# Designing a nanobody against a Panicoideae glutathione S-transferase

Target, glutathione S-transferase from Panicoideae: MARFWAAYIDDKLLSSFLTTSTGKTDEERAEGRRQSSAAAEVLEEALKEYSKGRLFFGGDSVGYVDIVLGGFIPWLRLIDRSTGSKQFDAGMTPLLAAWLEHFGSLDAAKAVMPDLERLVAESDRVL

Starting nanobody, numbered sequentially along the chain: DVQLQASGGGSVQAGGSLRLSCVASQNIGDDYPMGWYRQVPGSQRERVALIYKDDTHYAGSVEGRFTISRDNAKNSIYLQMNNLKPEDSAVYYCRALDSRSYWGQGTQVTVSS

Backbone model:
Amino acid sequence: MARFWAAYIDDKLLSSFLTTSTGKTDEERAEGRRQSSAAAEVLEEALKEYSKGRLFFGGDSVGYVDIVLGGFIPWLRLIDRSTGSKQFDAGMTPLLAAWLEHFGSLDAAKAVMPDLERLVAESDRVL
Amino acid sequence: DVQLQASGGGSVQAGGSLRLSCVASQNIGDDYPMGWYRQVPGSQRERVALIYKDDTHYAGSVEGRFTISRDNAKNSIYLQMNNLKPEDSAVYYCRALDSRSYWGQGTQVTVSS
């Protein structure tokens, strides 16, 4: 399962962020934002299904999908600032908005970084 | 709204095969994950298989026996089910994972011992 969603994020979410950030016209950038919103809704459904009421795609703990999506957080925050609207909006994707708050606070703590590297390696073995 | 129509169910003896089809009412291409789910009365729906472009994923109970595939020219996905077992008996549904899609009507699969 983790490889499937990681591939979706690296393909669909990545391309939508690129179009939003580097589109040549206002129309192209707006299309990128629409695609980003659609991808967020797909990821919201995945989080709902796999977390089973817990915090992360990995359930009670950070899994490989969480790490892959987490790598996009700095870019997501830049887009939020430049557009004046949140990509993981709590009204439309409440689970992702909560996920962003939880995972983002982990990224701010020094003790989390070595554990994240090990989680990535272990997630690859599970796939 | 995209509508999905599942078909190809039926009755079969254990060890047999069936091929399910799911046709989308609109061209959705390969930009969205699609999948097969199944439900036995009184239970929650179980994810059976997913496809996104060339990437696939299967539930452990069906891996090696079931194959999901996609034909974008026909706006369709398929589920080839081999070596069927009585515990595979369920109503099978297909779904596209985007904000515009809904569950299609299911197709019954019944496997006799």
């Amino acid at each position: 399962m983790a490889r499937f969603w990681a591939a979706y994020i690296d393909d669909k979410l990545l391309s939508s962020f690129l179009t939003t950030s580097t589109g040549k016209t206002d129309e192209e950038r707006a299309e990128g934002r629409r695609q980003s919103s659609a991808a967020a809704e797909v990821l919201e459904e995945a989080l709902k299904e796999y977390s089973k009421g817990r915090l992360f795609f990995g359930g009670d703990s950070v899994g490989y999908v969480d790490i892959v999506l987490g790598g996009f957080i700095p870019w997501l925050r830049l887009i939020d600032r430049s557009t004046g609207s949140k990509q993981f909006d709590a009204g439309m994707t409440p689970l992702l908005a909560a996920w962003l708050e939880h995972f983002g606070s982990l990224d701010a703590a020094k003790a989390v970084m070595p554990d994240l590297e090990r989680l990535v390696a272990e997630s690859d073995r599970v796939l | 709204d995209v509508q999905l129509q599942a078909s190809g169910g039926g009755s079969v003896q254990a060890g047999g095969s069936l091929r399910l089809s799911c046709v989308a009412s609109q061209n959705i291409g390969d930009d969205y994950p699609m999948g097969w789910y199944r439900q036995v009365p009184g239970s929650q729906r179980e994810r059976v298989a997913l496809i996104y472009k060339d990437d696939t994923h299967y539930a452990g109970s069906v891996e090696g026996r079931f194959t999901i595939s996609r034909d974008n020219a026909k706006n369709s996905i398929y589920l080839q089910m081999n070596n069927l077992k009585p515990e595979d008996s369920a109503v099978y549904y297909c779904r596209a994972l985007d904000s515009r899609s809904y569950w299609g009507q299911g197709t019954q699969v019944t496997v006799s011992s």

Every structure, gain, loss and neutral effect described here was estimated by computation, not measured.

## CDR2 and the target's F4, Y8 and D11

The first mutant, K53Y, replaced a CDR2 lysine that formed a salt bridge with the target's D11. The change was predicted to be harmful, and the mutant could not be placed on the target with confidence. Tyrosine has no positive charge to offer an aspartate, so losing the ion pair was the likely cause.

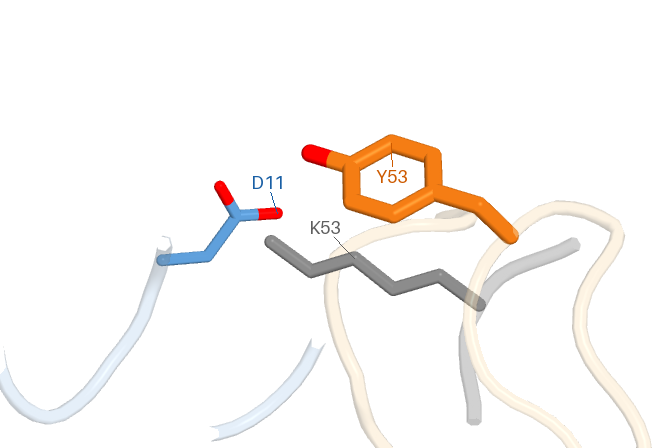
K53Y beside the target's D11, with the old side chain in gray, the new one in orange and target residues in blue. These views use one predicted model apiece and draw its polar contacts as dashes; a bond that most other predictions lack is treated as absent in the text.

L50E/I51P changed two CDR2 residues of the starting design: L50 lay against the target's F4, while I51 only grazed it. The modelled interface deteriorated, leaving no reliable binding position. A carboxylate is a poor partner for a phenyl ring, and proline can distort a strand, so either change could have been responsible.

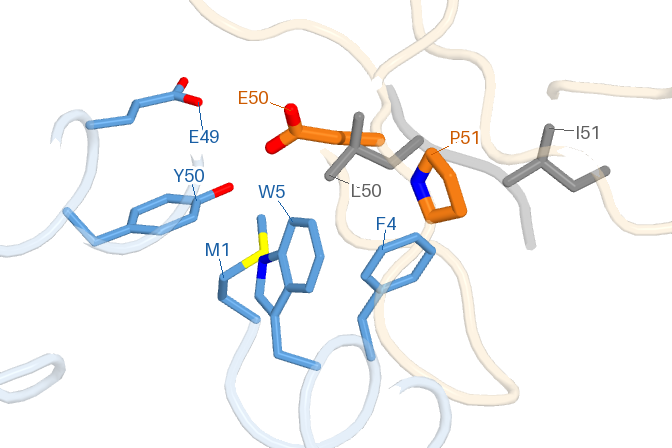
L50E/I51P laid onto the earlier pose, near the target's F4, W5, E49 and Y50.

In Y52L/S99D, the CDR2 tyrosine had rested on the target's F4, Y8 and D11 and hydrogen-bonded to D11, whereas the CDR3 serine had scarcely reached the target's E41. This pair was predicted to be harmful, and its placement was uncertain. Leucine lacks both the ring and the hydrogen-bonding group, and the added aspartate may have been unwelcome near a glutamate.

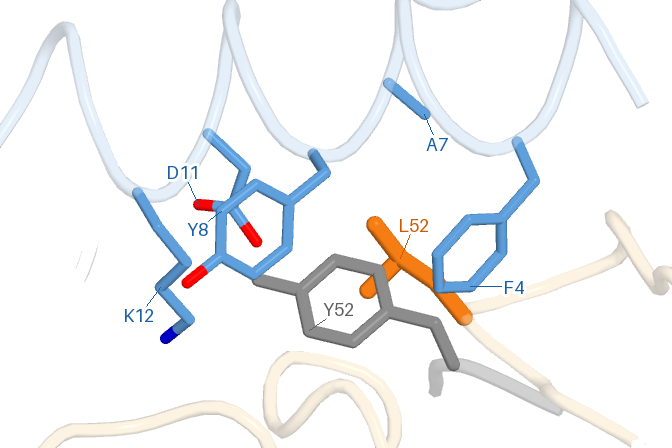
Y52L with the target's F4, A7, Y8, D11 and K12.

Y52I/K53L put aliphatic side chains in place of both binder residues that bonded to the target's D11. The modelled interface deteriorated, with no dependable arrangement of the two proteins. Neither replacement can satisfy a carboxylate, which probably left D11 without polar partners. The starting design remained the current lead.

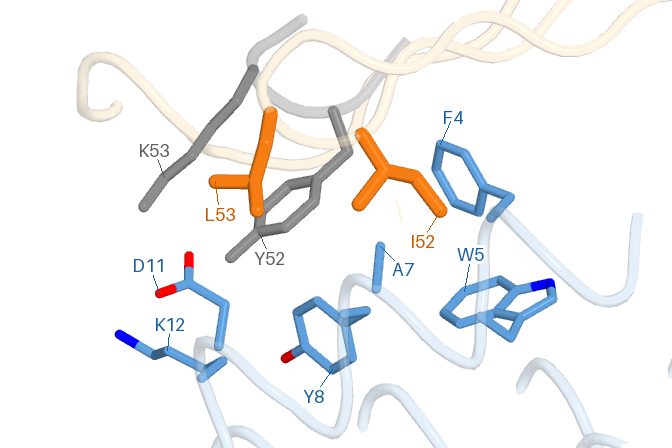
Y52I/K53L laid onto the earlier pose, near the target's F4, Y8, D11 and K12.

## CDR1 and neighboring CDR2

P33L replaced a CDR1 proline that touched the target's Y8. The modelled interface improved greatly, and this mutant became the current lead. L33 kept the Y8 contact and also reached the target's V42, suggesting that the longer nonpolar side chain filled space between them. Elsewhere, the binder's Y52 gained contact with the target's K12 and its L97 with A38, although its D98 now sat near the like-charged E31.

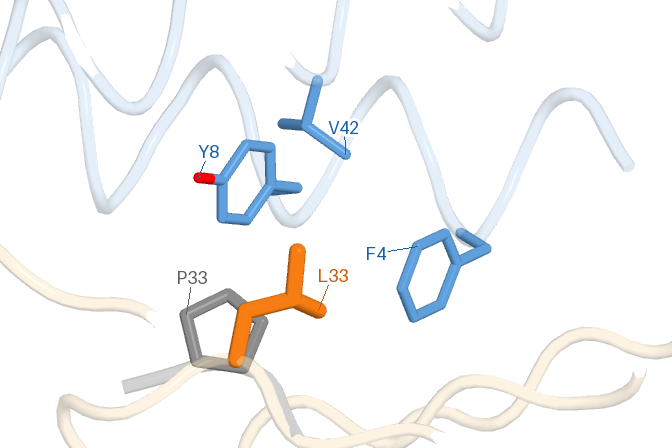
P33L with the target's F4, Y8 and V42, the old binder laid onto the new pose.

Y52F/K53Y, made on this lead, removed the hydroxyl from the binder's Y52 and the charge from its K53, both of which had bonded to the target's D11. The pair was predicted to be very harmful. F52 kept the packing and added the target's A7, and Y53 hydrogen-bonded to D11. That neutral bond apparently could not make up for the original hydrogen bond and salt bridge.

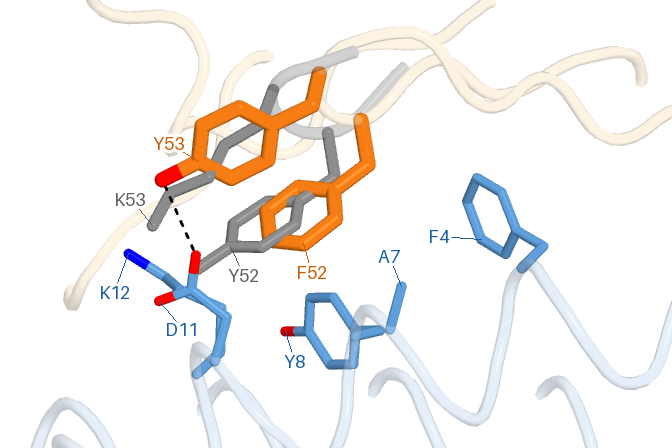
Y52F/K53Y with the target's F4, A7, Y8, D11 and K12.

Y52E/D55W changed the same tyrosine, with its broad contact from the target's F4 to K12, and a CDR2 aspartate that leaned on F4. The modelled interface deteriorated sharply, and no trustworthy pose emerged. Glutamate would set a negative charge beside the target's D11, and tryptophan might have crowded F4, but their effects could not be separated.

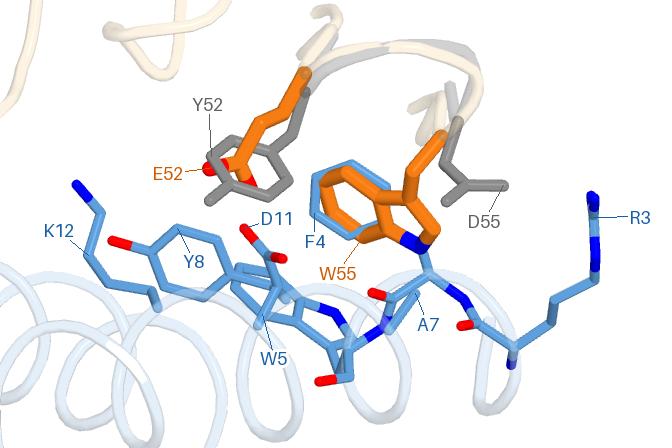
Y52E/D55W laid onto the earlier pose, near the target's R3, F4, Y8, D11 and K12.

## CDR3 and the target's E31 to V42 helix

Y32W/D98N altered a CDR1 tyrosine with no consistent target contact and the CDR3 aspartate near the target's E31. The modelled interface improved, and both changes joined P33L in the current lead. N98 hydrogen-bonded to the target's K12 and lay against Q35, while the binder's S99 lost its contacts with E31, R34 and Q35. Relief of charge repulsion was a plausible reason, though W32, still without a stable contact, may have contributed indirectly.

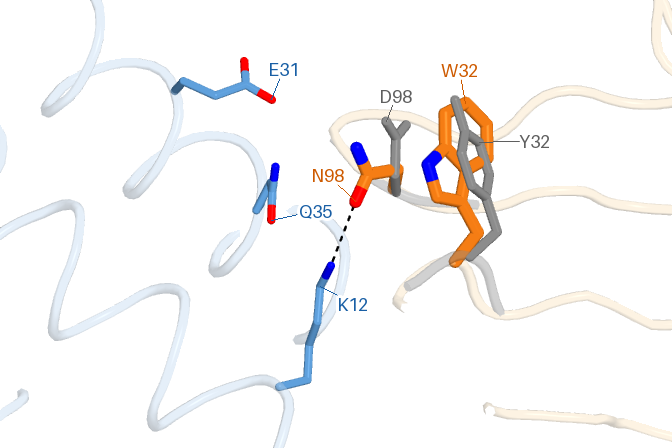
Y32W/D98N with the target's K12, E31 and Q35.

L97F/S99Y introduced aromatic rings at two CDR3 positions. L97 had sat against the target's A38 and V42, and S99 had only brushed the helix from E31 to A38. Together the changes were predicted to be very harmful. F97 added the target's E41 and Y99 met R34, but the binder's N98 lost Q35. The rings may have been too bulky for the loop to settle against the helix.

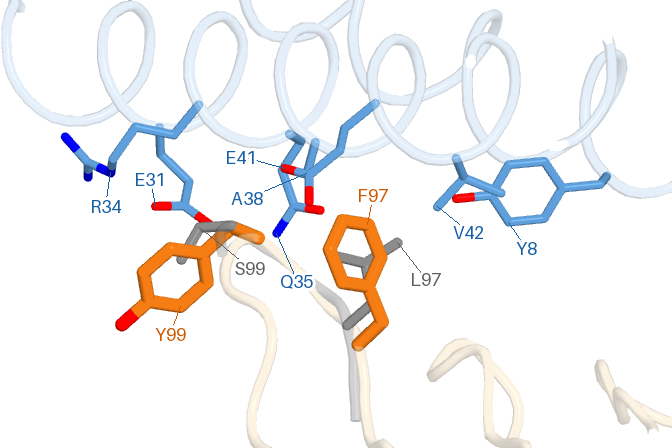
L97F/S99Y with the target's E31, R34, Q35, A38, E41 and V42.

H57S/L97V shortened two binder side chains. H57 in CDR2 had touched the target's M1 and F4 and hydrogen-bonded to Y50, while L97 had covered A38 and V42. The pair was predicted to be helpful and was carried into the current lead. S57 retained only F4, and V97 kept both partners. The binder's R47 also lost a salt bridge to E45, and N98 lost Q35. These losses did not explain the gain, though smaller side chains may have fitted with less strain.

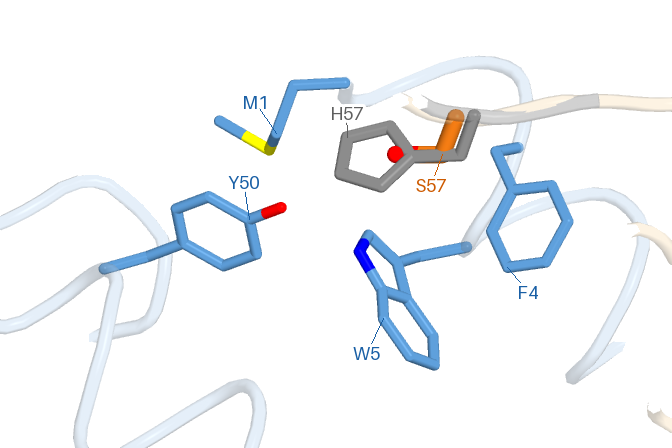
H57S with the target's M1, F4, W5 and Y50.

## The nonpolar center and its polar rim

D55N/S99H changed the binder's D55, which now paired with the target's R3 as well as touching F4, and S99, which hardly met the target. The changes were predicted to be harmless but brought no gain, so the lead stayed. N55 kept F4 without the salt bridge, and H99 remained marginal. The ion pair with R3 therefore seemed dispensable.

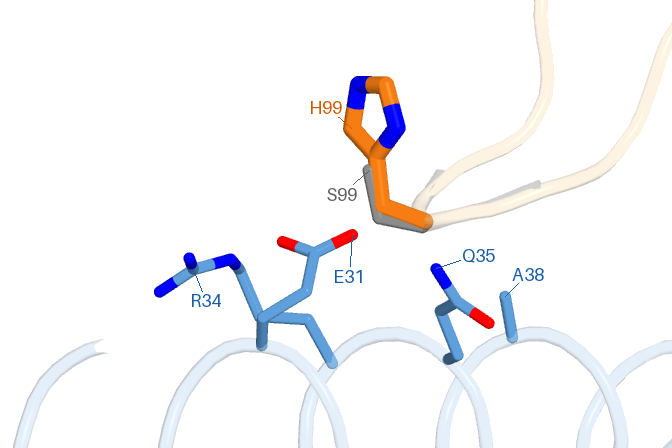
S99H with the target's E31, R34, Q35 and A38.

In L33I/R100L, the CDR1 leucine had nestled against the target's F4, Y8 and V42, and the CDR3 arginine had just skimmed A38. The modelled interface deteriorated. Both replacements kept the same partners, and the binder's D31 even gained a salt bridge to K12, so the contacts offered no explanation. Isoleucine's branching near the backbone or the loss of arginine's charge might have mattered.

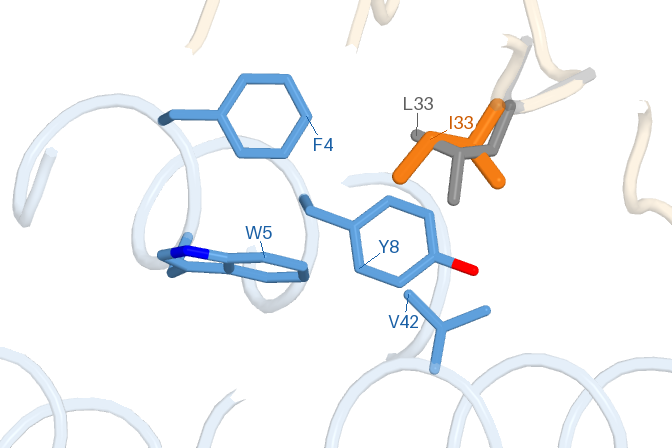
L33I with the target's F4, W5, Y8 and V42.

Y52H/K53R replaced the binder's hydrogen-bonding ring and positive charge at the target's D11. The modelled interface was essentially unchanged, and the lead was retained. H52 still lay on the target's F4, Y8 and D11 and hydrogen-bonded to D11, R53 kept the salt bridge, and the binder's D31 gained one with K12. Unlike the earlier changes at 52 and 53, these preserved both kinds of chemistry, which probably explained the tolerance.

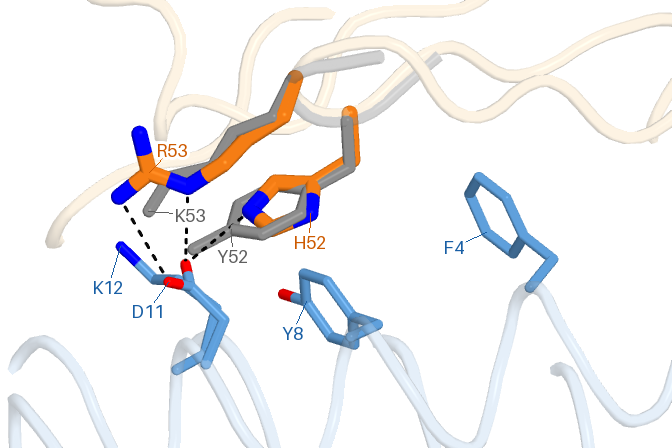
Y52H/K53R with the target's F4, Y8, D11 and K12.

D31T/S99R changed a CDR1 residue whose backbone hydrogen-bonded to the target's K12, along with the peripheral CDR3 serine. This mutant was predicted to be harmful. T31 kept the backbone bond and R99 formed a salt bridge with the target's E31, but the binder's L33 lost V42. The new ion pair may have come at the expense of central packing, or the negative charge near K12 may have been useful.

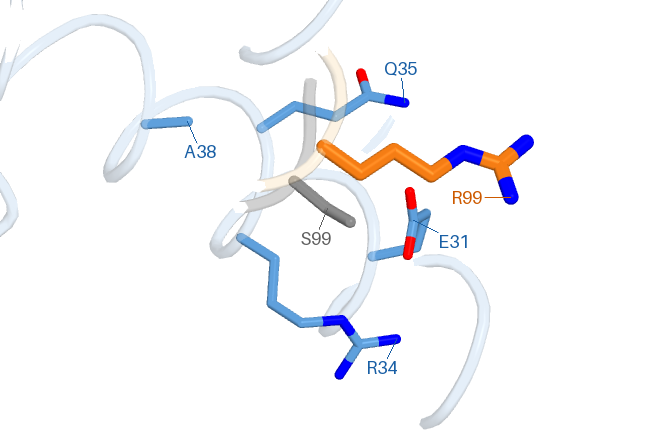
S99R with the target's E31, R34, Q35 and A38.

L50P/R95Y replaced the CDR2 leucine lying on the target's F4 and W5 and the CDR3 arginine paired with its E45. The modelled interface deteriorated. P50 reached only F4, Y95 made no lasting contact, and the binder's framework R47 touched W5 but gave up its hydrogen bond to the target's Y50. Reduced packing and the missing salt bridge were both plausible causes.

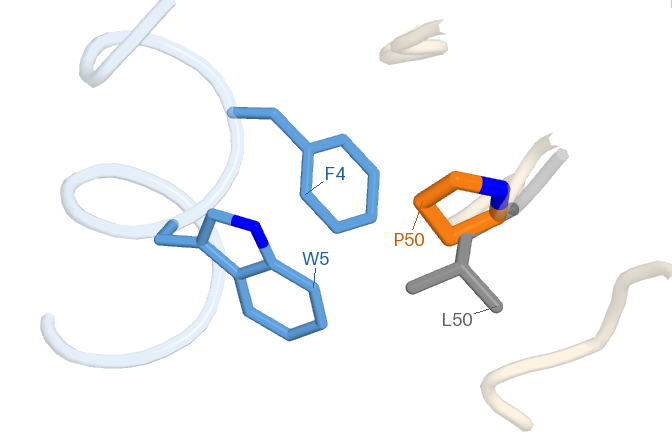
L50P with the target's F4 and W5.

D55N/N98Q again neutralized the binder aspartate that engaged the target's R3 and F4, and lengthened N98, by now only loosely near R34, Q35 and A38. The pair was predicted to be harmless, with no advantage over the lead. N55 kept only F4, and Q98 reached Q35. Both positions appeared to tolerate a neutral amide.

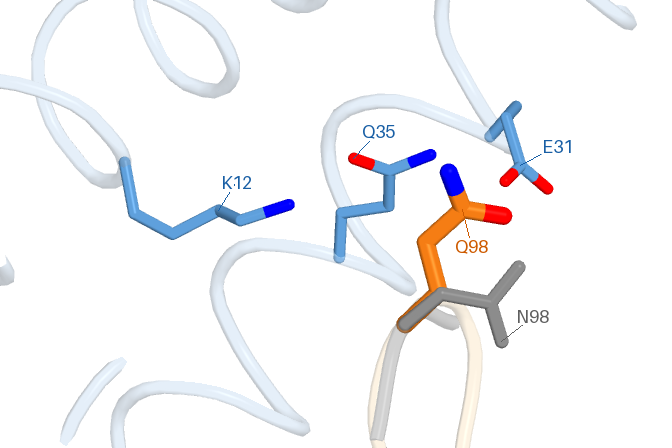
N98Q with the target's K12, E31 and Q35.

## What the target wants from a binder

The best design carried Y32W/P33L/H57S/L97V/D98N. Its modelled interface was confidently predicted and greatly improved over the start.

Final nanobody: DVQLQASGGGSVQAGGSLRLSCVASQNIGDDWLMGWYRQVPGSQRERVALIYKDDTSYAGSVEGRFTISRDNAKNSIYLQMNNLKPEDSAVYYCRAVNSRSYWGQGTQVTVSS

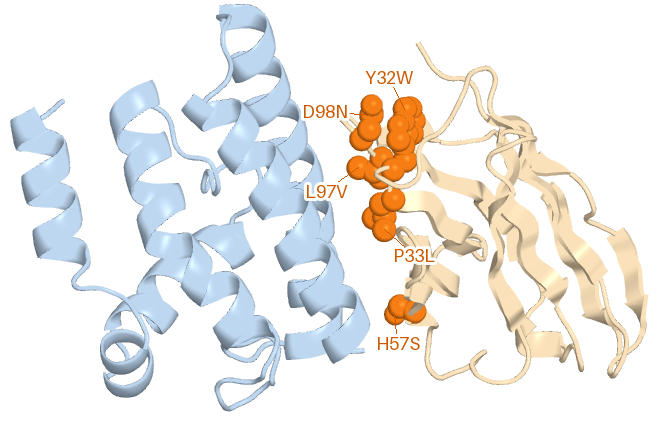
The final complex, with the target in pale blue, the binder in pale orange and side chains that differ from the start as orange spheres.

The predictions favored nonpolar side chains of moderate size over the target's F4, W5, Y8, A38 and V42, supplied by the binder's L33, L50 and V97. Leucine at 33 had the clearest support, since it was introduced alone. Valine at 97 and serine at 57 were favored only as a pair, as were tryptophan at 32 and asparagine at 98.

At the target's D11, the predictions favored a hydrogen-bonding ring at binder position 52 and a positive charge at 53, either tyrosine with lysine or histidine with arginine. The best design also kept the binder's R95 opposite E45 and R47 opposite E49, though neither was tested alone. A neutral amide suited binder position 98, and position 55 did not appear to need its charge.

The predictions argued against stripping D11 of its polar partners, placing glutamate or proline at binder position 50, and putting aromatic rings at both 97 and 99, although most of this evidence came from paired changes. Extra contacts at the rim were no reliable gain, and no mutant that changed the binder's S99 improved the modelled interface.